Side-chain changes in a minibinder against a radical SAM protein

The target is a radical SAM protein from Paenibacillaceae.

Target sequence: MNRFRVHEVCTYSRVNGPGVRAVVWTQGCSIGCKGCFNPSTHSSEQEGIEYNPIELGRTLGKLHVDGITVSGGEPLDQAVHVYDLVRAFREVNPGTALLFTGYTIEAIKKSPEKRRTLLQFDAILAGPYIDAATEIWKGKRLVKVTDRIPESALLPERRVEVIGNEESVYMTGFPTKSVLGMVDQHR

Starting binder sequence: MINIVETELELKDANGEENIIFVTYYTDDPDAVEEEHLKLLGKFIRIFRSSPDMQVTVKGTRRARR

A model of the two together, with the target as the first chain:
């Protein structure tokens, strides 16, 4: 029985899509993009955290967020669970759904499961990452499934957040090389 | 109830390349959120100001509860 494996859940993000987002980074990636900011999400050998996707979607949907963003390693390697996650979120939250995936739209359309899951989202940034430190979202293609997220809300920007709570501090988003180097040197 | 404090920083390097950085702390403890946010903010401001060529501007701080 396949279990939904998640690398990290963030209940508040302003740099992974428009507005305030709940973010789910899935664990495991069959693609292995170079230049990815989250390489720890790529290993299928790392366990991740197991969630029931329906319960997680409902929990995140009850948050005062503007939407859900699904990213990670490769969300569409767990397409059926991602479908359940986003459907459950949408049942209780009027916000939008955004997907980051390494698969091209052409590849997604060839898989009924991936295509069905794609249709749960309002917008997709599809395609492999190509050295994003030089050009944000290089290699990604924006695909609008609905009109609920305007294109102006998805323009690439060098936005980064440092998020802390009692348990952890981490950085996400799209840092310049200068910023990334400074943070790495102070580890 | 989750308490959130968020500070927006603008960083500009010697080449004029910019990042917008949000430093955010959140907790269900309303008595801790301000102090912990300041600790986190101070740490990252010190990191970013360690280079004389990095311009760091505090754009503002906002608070929310959810």
């Amino acid at each position: 029985m396949n279990r939904f494996r998640v690398h990290e859940v963030c209940t508040y993000s302003r740099v992974n899509g428009p507005g305030v987002r709940a973010v789910v980074w899935t664990q495991g990636c069959s693609i292995g993009c170079k230049g990815c900011f989250n390489p720890s999400t790529h290993s299928s050998e790392q366990e991740g955290i197991e969630y029931n996707p329906i319960e997680l979607g409902r929990t995140l949907g009850k948050l005062h967020v503007d939407g859900i963003t699904v990213s990670g390693g490769e969300p569409l390697d767990q397409a059926v669970h991602v479908y359940d996650l986003v459907r459950a979120f949408r049942e209780v939250n009027p916000g939008t759904a955004l997907l980051f995936t390494g698969y091209t739209i052409e590849a997604i359309k060839k898989s009924p499961e991936k295509r069905r899951t794609l249709l749960q989202f309002d917008a997709i940034l599809a395609g492999p990452y190509i050295d994003a430190a030089t050009e944000i979202w290089k290699g990604k293609r924006l695909v609008k499934v609905t009109d609920r997220i305007p294109e102006s809300a998805l323009l690439p920007e060098r936005r980064v957040e440092v998020i802390g709570n009692e348990e952890s501090v981490y950085m996400t988003g799209f840092p310049t090389k200068s910023v990334l180097g400074m943070v790495d040197q102070h580890r | 109830m989750i308490n959130i404090v968020e500070t927006e920083l603008e960083l500009k390097d010697a080449n004029g390349e910019e990042n917008i950085i949000f430093v955010t702390y959140y907790t269900d403890d309303p008595d801790a959120v301000e102090e912990e946010h300041l600790k986190l903010l101070g740490k990252f401001i010190r990191i970013f100001r360690s280079s004389p060529d990095m311009q760091v501007t505090v754009k503002g701080t906002r608070r929310a509860r959810r």

All structures and effects on binding described here are computed, and none has been tested in the laboratory.

1. The first candidate puts proline in place of Tyr26 in the binder's second strand. The tyrosine lies against target Ile163 and Asn165, and its backbone hydrogen-bonds to target Gly164. The change is computed to be strongly unfavorable, so the starting design remains the running best. No reliable bound arrangement emerges, probably because proline lacks a backbone amide hydrogen and disrupts pairing between strands.

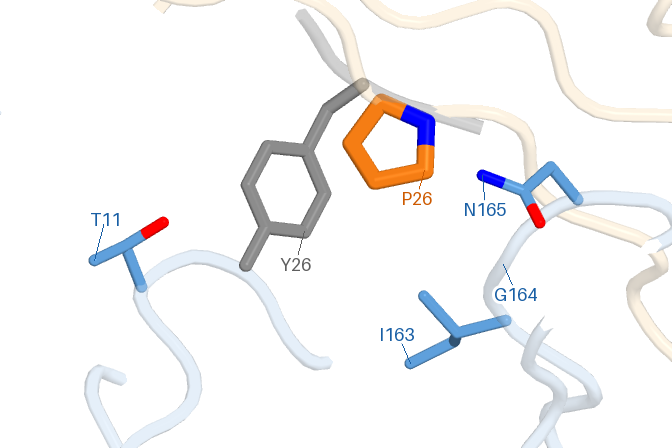
Proline (orange) in place of binder Tyr26 (gray), with target Ile163, Gly164 and Asn165 in blue. Each close-up shows one of several predicted models, with close polar atoms joined by dashes; some don't hold up in repeat predictions, and the text doesn't count them.

2. The binder takes lysine in place of Tyr25 and asparagine in place of Arg66. Tyr25, in the second strand, covers target Gly164 and Asn165; Arg66, in the third, contacts target Thr11 and Tyr12. This candidate comes out far behind in the prediction. Its placement is too uncertain to assign contacts. Losing the aromatic ring may matter, but the two effects cannot be separated.

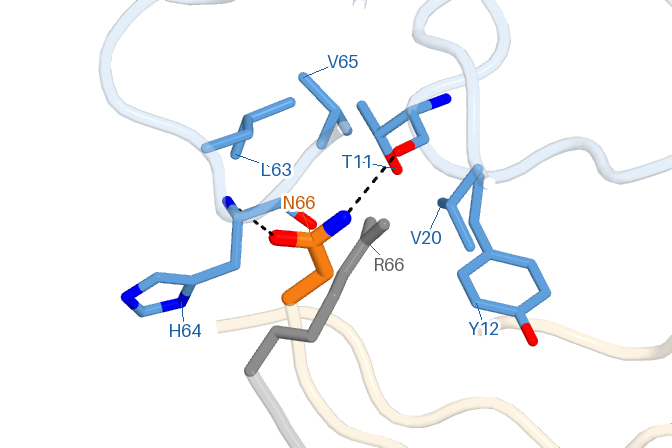
Asparagine in place of binder Arg66, with target Thr11, Tyr12 and His64.

3. Next come arginine in place of Glu6 and leucine in place of Tyr26. Binder Glu6, in the first strand, forms a salt bridge with target Arg14, while Tyr26 touches target Ile163 and Asn165. The prediction is essentially unchanged, and neither is kept. Arg6 now faces a like charge, and Leu26 retains the backbone pairing while touching target Tyr12. A new hydrogen bond from binder Thr24 to target Glu161 may offset the lost bridge.

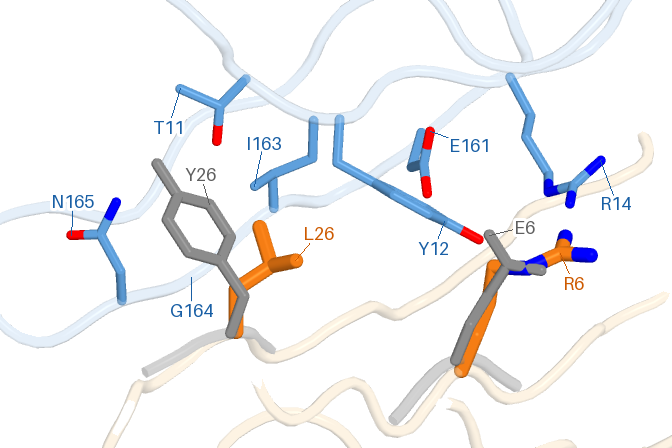
Arginine in place of binder Glu6 and leucine in place of Tyr26, with target Tyr12, Arg14 and Ile163.

4. Tyrosine goes in place of Glu17, a second-strand binder residue that only grazes target Thr176. The candidate is computed to be level with the running best and is set aside. The ring merely brushes target Ala133, Thr134 and Thr176, apparently burying too little surface to matter.

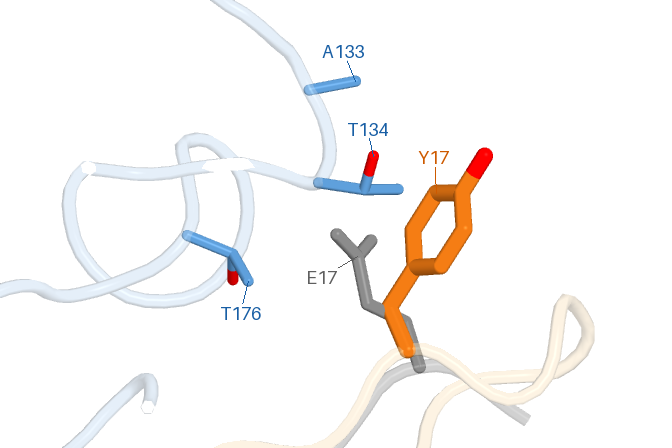
Tyrosine in place of binder Glu17, with target Ala133, Thr134 and Thr176.

5. Lysine in place of Asp28 reverses a charge in a binder loop, where the aspartate sits near the similarly negative target Glu166. The computed effect is neutral, so Asp28 stays. The lysine scarcely reaches that glutamate, and water may screen the charges here.

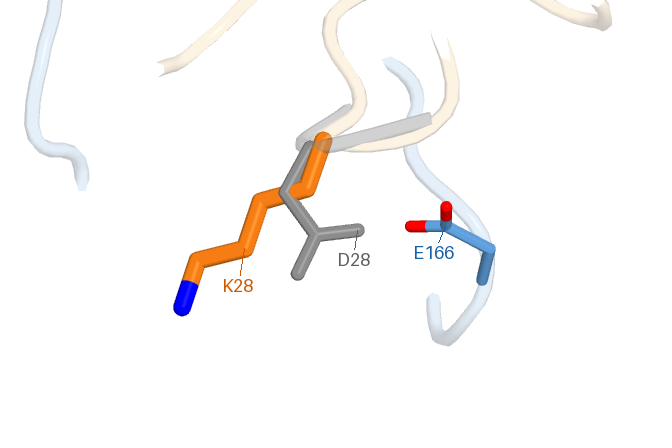
Lysine in place of binder Asp28, with target Glu166.

6. This candidate has aspartate in place of Thr24, whose backbone pairs the binder's second strand with target Val162 and Gly164. It ties in the prediction and is not retained. Asp24 preserves the pairing and forms a salt bridge with target Arg14, but also approaches target Glu161, so attraction and repulsion may cancel.

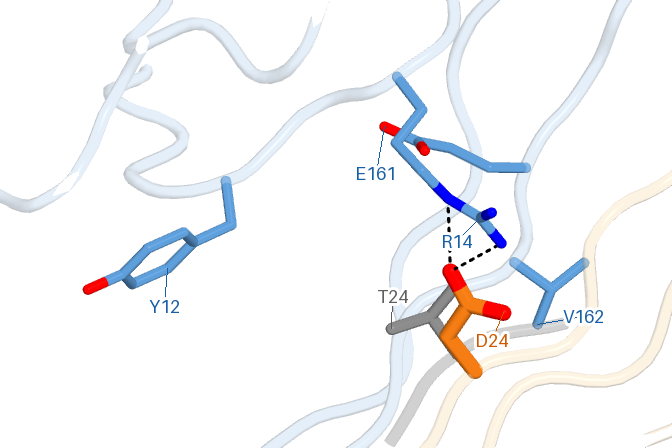
Aspartate in place of binder Thr24, with target Arg14, Glu161 and Val162.

7. The binder receives tryptophan in place of Tyr25, which rests on target Gly164 and Asn165, and glutamate in place of Arg66, which meets target Thr11 and Tyr12. The prediction hardly moves, and the running best stands. Trp25 covers the same residues without tyrosine's hydrogen bond to the target Glu166 backbone, while Glu66 makes only glancing contacts. This suggests that the ring at position 25 matters more than its hydroxyl.

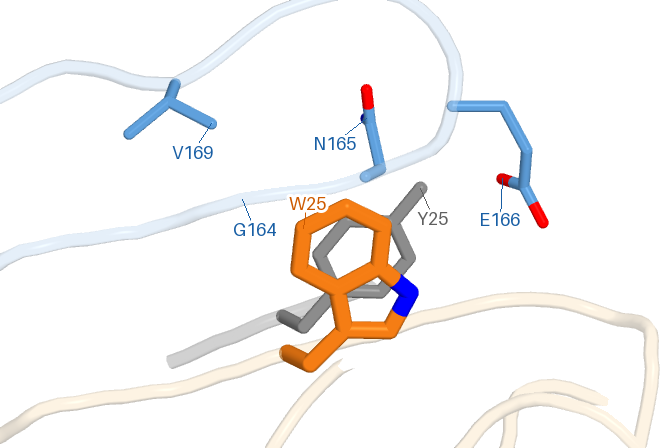
Tryptophan in place of binder Tyr25, with target Gly164, Asn165 and Glu166.

8. Methionine in place of Phe44 alters the binder's helix where it leans on target Val162. The change is computed to be neutral and is not adopted here. Methionine reaches the same valine, so a flexible nonpolar chain seems an adequate substitute for the ring.

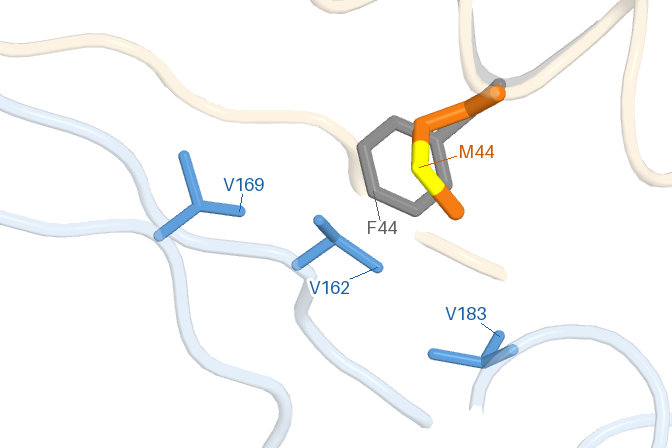
Methionine in place of binder Phe44, with target Val162, Val169 and Val183.

9. Asparagine in place of Tyr25 accompanies threonine in place of Phe48. The binder's tyrosine covers target Gly164 and Asn165, and its helical phenylalanine touches target Val183. Together the changes are computed to be highly unfavorable, and no trustworthy complex results. Both trade a ring for a small polar group. The parallel with candidate 2 casts suspicion on position 25 without isolating it.

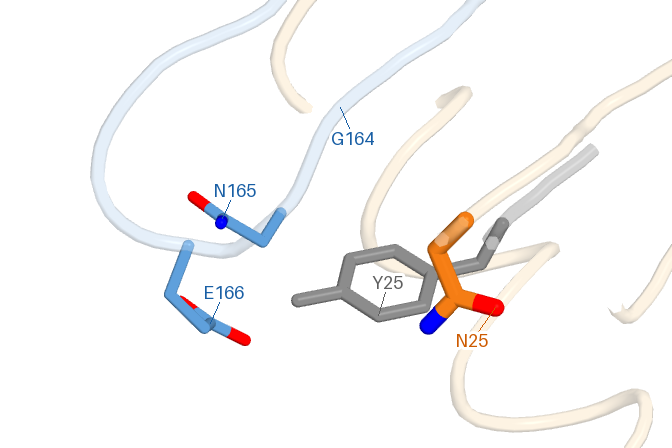
Asparagine in place of binder Tyr25, with target Gly164, Asn165 and Glu166.

10. Isoleucine goes in place of Tyr26, the binder residue that touches target Ile163 and hydrogen-bonds to target Asn165. The candidate comes out ahead in the prediction and becomes the running best. Ile26 gives up Asn165 but keeps the Ile163 contact and the backbone bond to target Gly164. Elsewhere, binder Arg66 switches its hydrogen bond from the backbone of target Thr11 to that of His64. Isoleucine branches at its beta carbon, a shape that favors strands, which may explain a gain not seen in the leucine candidate.

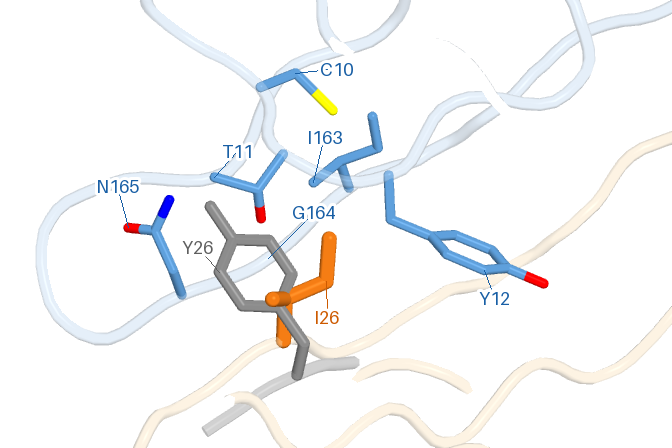
Isoleucine in place of binder Tyr26, with target Tyr12, Ile163, Gly164 and Asn165.

11. With Ile26 carried forward, the binder takes valine in place of Ile20 and methionine in place of Phe48. Ile20, in the second strand, pairs with the backbone of target Arg158 and Val160; Phe48 meets target Val183. The predicted result is a draw, and neither change stays. Val20 maintains the pairing and Met48 settles against target Val179 and Met182, so both probably fill their predecessors' roles.

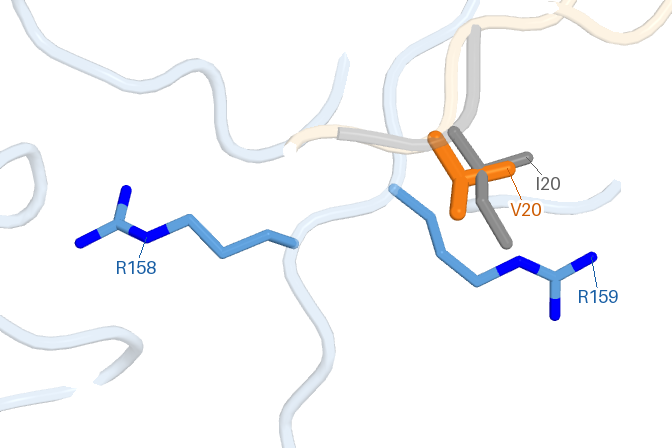
Valine in place of binder Ile20, with target Arg158 and Arg159.

12. This candidate combines methionine in place of Phe44 with glutamine in place of Arg66. In the running best, Phe44 touches target Val162 and Val169, and Arg66 touches target Tyr12, Val20 and His64. The pair is computed to be strongly favorable, and both join the running best. Met44 keeps the Val162 contact. Gln66 hydrogen-bonds to the backbones of both target Thr11 and His64 while nestling against target Tyr12 and Leu63, and binder Ala64 also reaches Tyr12. Glutamine's amide, both a donor and an acceptor, may suit these loops. Since Met44 alone is neutral in candidate 8, Gln66 is the likelier contributor, although that comparison lacks Ile26.

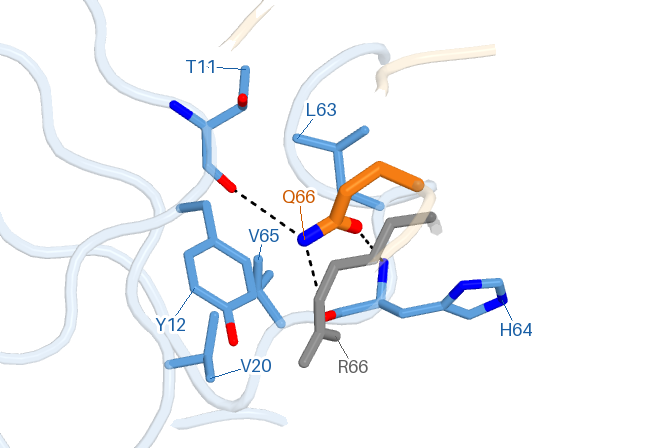
Glutamine in place of binder Arg66, with target Thr11, Tyr12, Leu63 and His64.

13. Histidine in place of Asn19 comes with arginine in place of Lys43. Binder Asn19, in the second strand, hydrogen-bonds to target Arg158 and Thr176, whereas helical Lys43 has no lasting partner. The candidate holds even in the prediction and is dropped. His19 loses those bonds but still touches target Thr176 and Val179. Arg43 bonds to the target His186 backbone, possibly compensating.

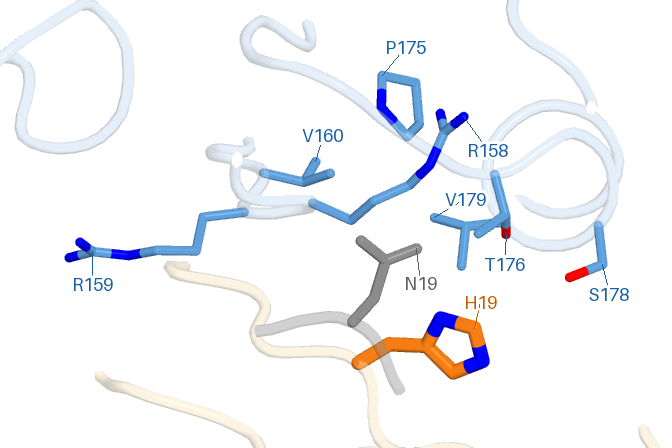
Histidine in place of binder Asn19, with target Arg158, Thr176 and Val179.

14. The binder now has histidine in place of Glu17, which skims target Thr176, and arginine in place of Lys43, which lacks a consistent contact. No appreciable difference is computed, leaving the running best intact. His17 finds no stable partner and Arg43 only brushes target Val169, suggesting that both positions are peripheral.

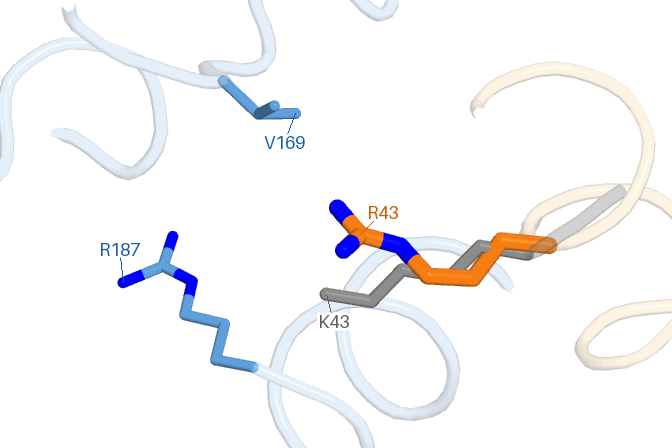
Arginine in place of binder Lys43, with target Val169 and Arg187.

15. Threonine goes in place of both Glu6, the binder's salt-bridge partner for target Arg14, and Ile20, which pairs with target Arg158 and Val160. The candidate comes out behind in the prediction. Thr6 loses the bridge, Thr20 keeps its pairing and touches target Arg159, and binder Gln66 loses its bond to target Thr11. Candidate 3 tolerates losing the bridge, so added polarity at position 20 or the disturbed glutamine may contribute, but neither change is tested alone.

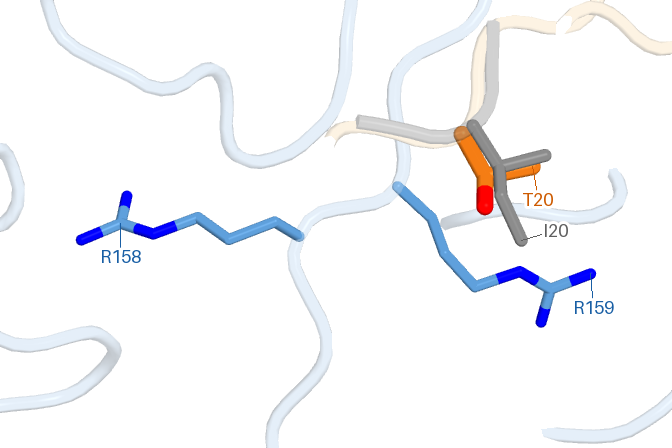
Threonine in place of binder Ile20, with target Arg158 and Arg159.

16. Lysine in place of Asp28, near target Glu166, is paired with methionine in place of Leu40, a binder helix residue resting on target Val162 and Val169. The computed outcome is about equal, and neither is taken up. Lys28 again makes little contact. Met40 lies against target Ile163, Gly164 and Val169, plausibly exchanging one nonpolar fit for another.

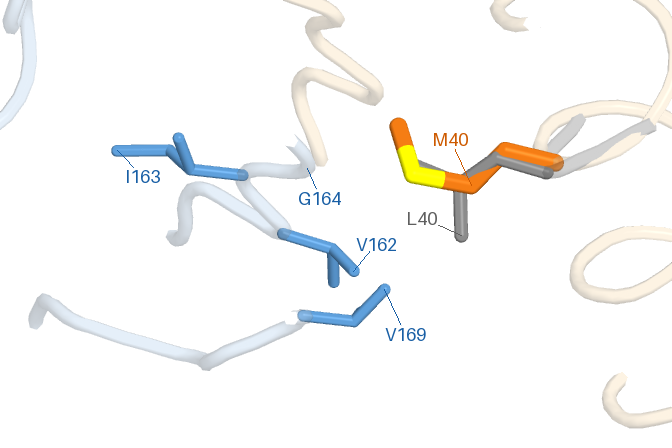
Methionine in place of binder Leu40, with target Val162, Ile163, Gly164 and Val169.

17. Aspartate in place of Glu17 shortens a binder side chain that just reaches target Thr176. The prediction stays flat, so Glu17 remains. Asp17 has no persistent target contact, and there was probably little to lose.

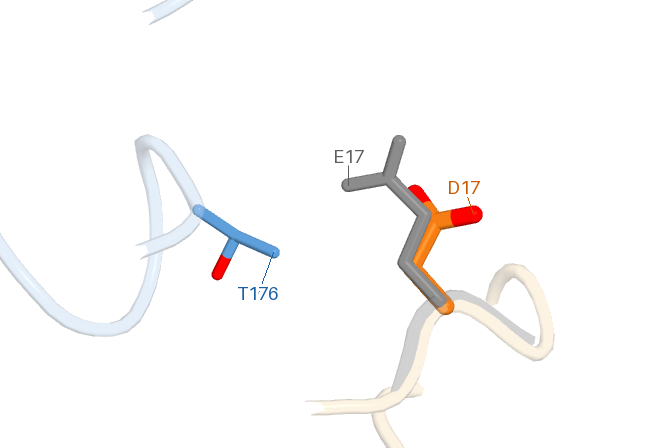
Aspartate in place of binder Glu17, with target Thr176.

18. Valine goes in place of Phe48, which in the running best touches target Met182 and Val183. The candidate comes out neither ahead nor behind in the prediction and is not kept. Val48 retains only Met182. New contacts from binder Leu11 to target Met182 and binder Ser50 to target His186 may make up for the smaller side chain.

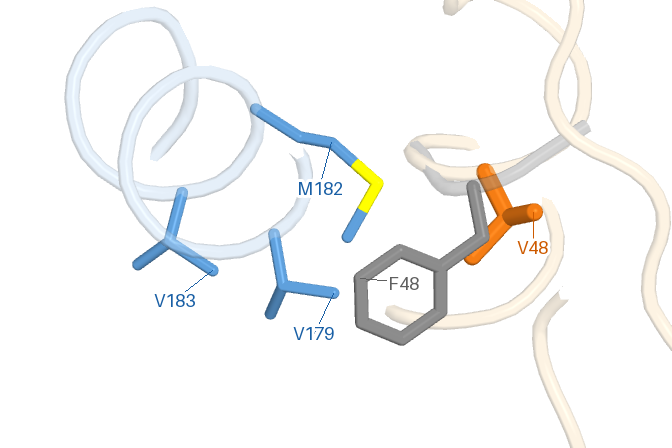
Valine in place of binder Phe48, with target Val179, Met182 and Val183.

The best design overall is candidate 12, carrying Ile26, Met44 and Gln66. It comes out far ahead of the start in the prediction, with a confidently modeled interface.

Final binder sequence: MINIVETELELKDANGEENIIFVTYITDDPDAVEEEHLKLLGKMIRIFRSSPDMQVTVKGTRRARQ

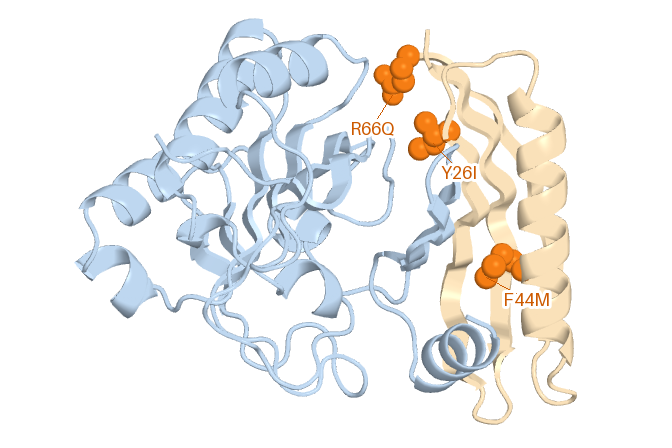
The final complex, with the target pale blue, the binder pale orange and side chains that differ from the start as orange spheres.

Against this target, the predictions favor a binder strand whose positions 20, 22, 24 and 26 pair with the target backbone from Arg158 to Gly164. Isoleucine does best at binder position 26, an aromatic ring appears preferable at 25, and isoleucine or valine suits 20. Binder Phe22 lies across target Arg14, Val15, Arg159 and Glu161, though no candidate tests it.

Beside that strand, the models place nonpolar binder residues 40, 44 and 48 against target Val162, Val169, Met182 and Val183, with some freedom of shape. At binder position 66 they favor glutamine bonded to the target's loop backbones, at least alongside Met44. Charge changes at binder positions 17, 24 and 28 bring no predicted gain.

The predictions argue against proline at binder position 26. More tentatively, because these changes come only in pairs, they also disfavor binder Lys25 with Asn66, Asn25 with Thr48, and threonine at both 6 and 20.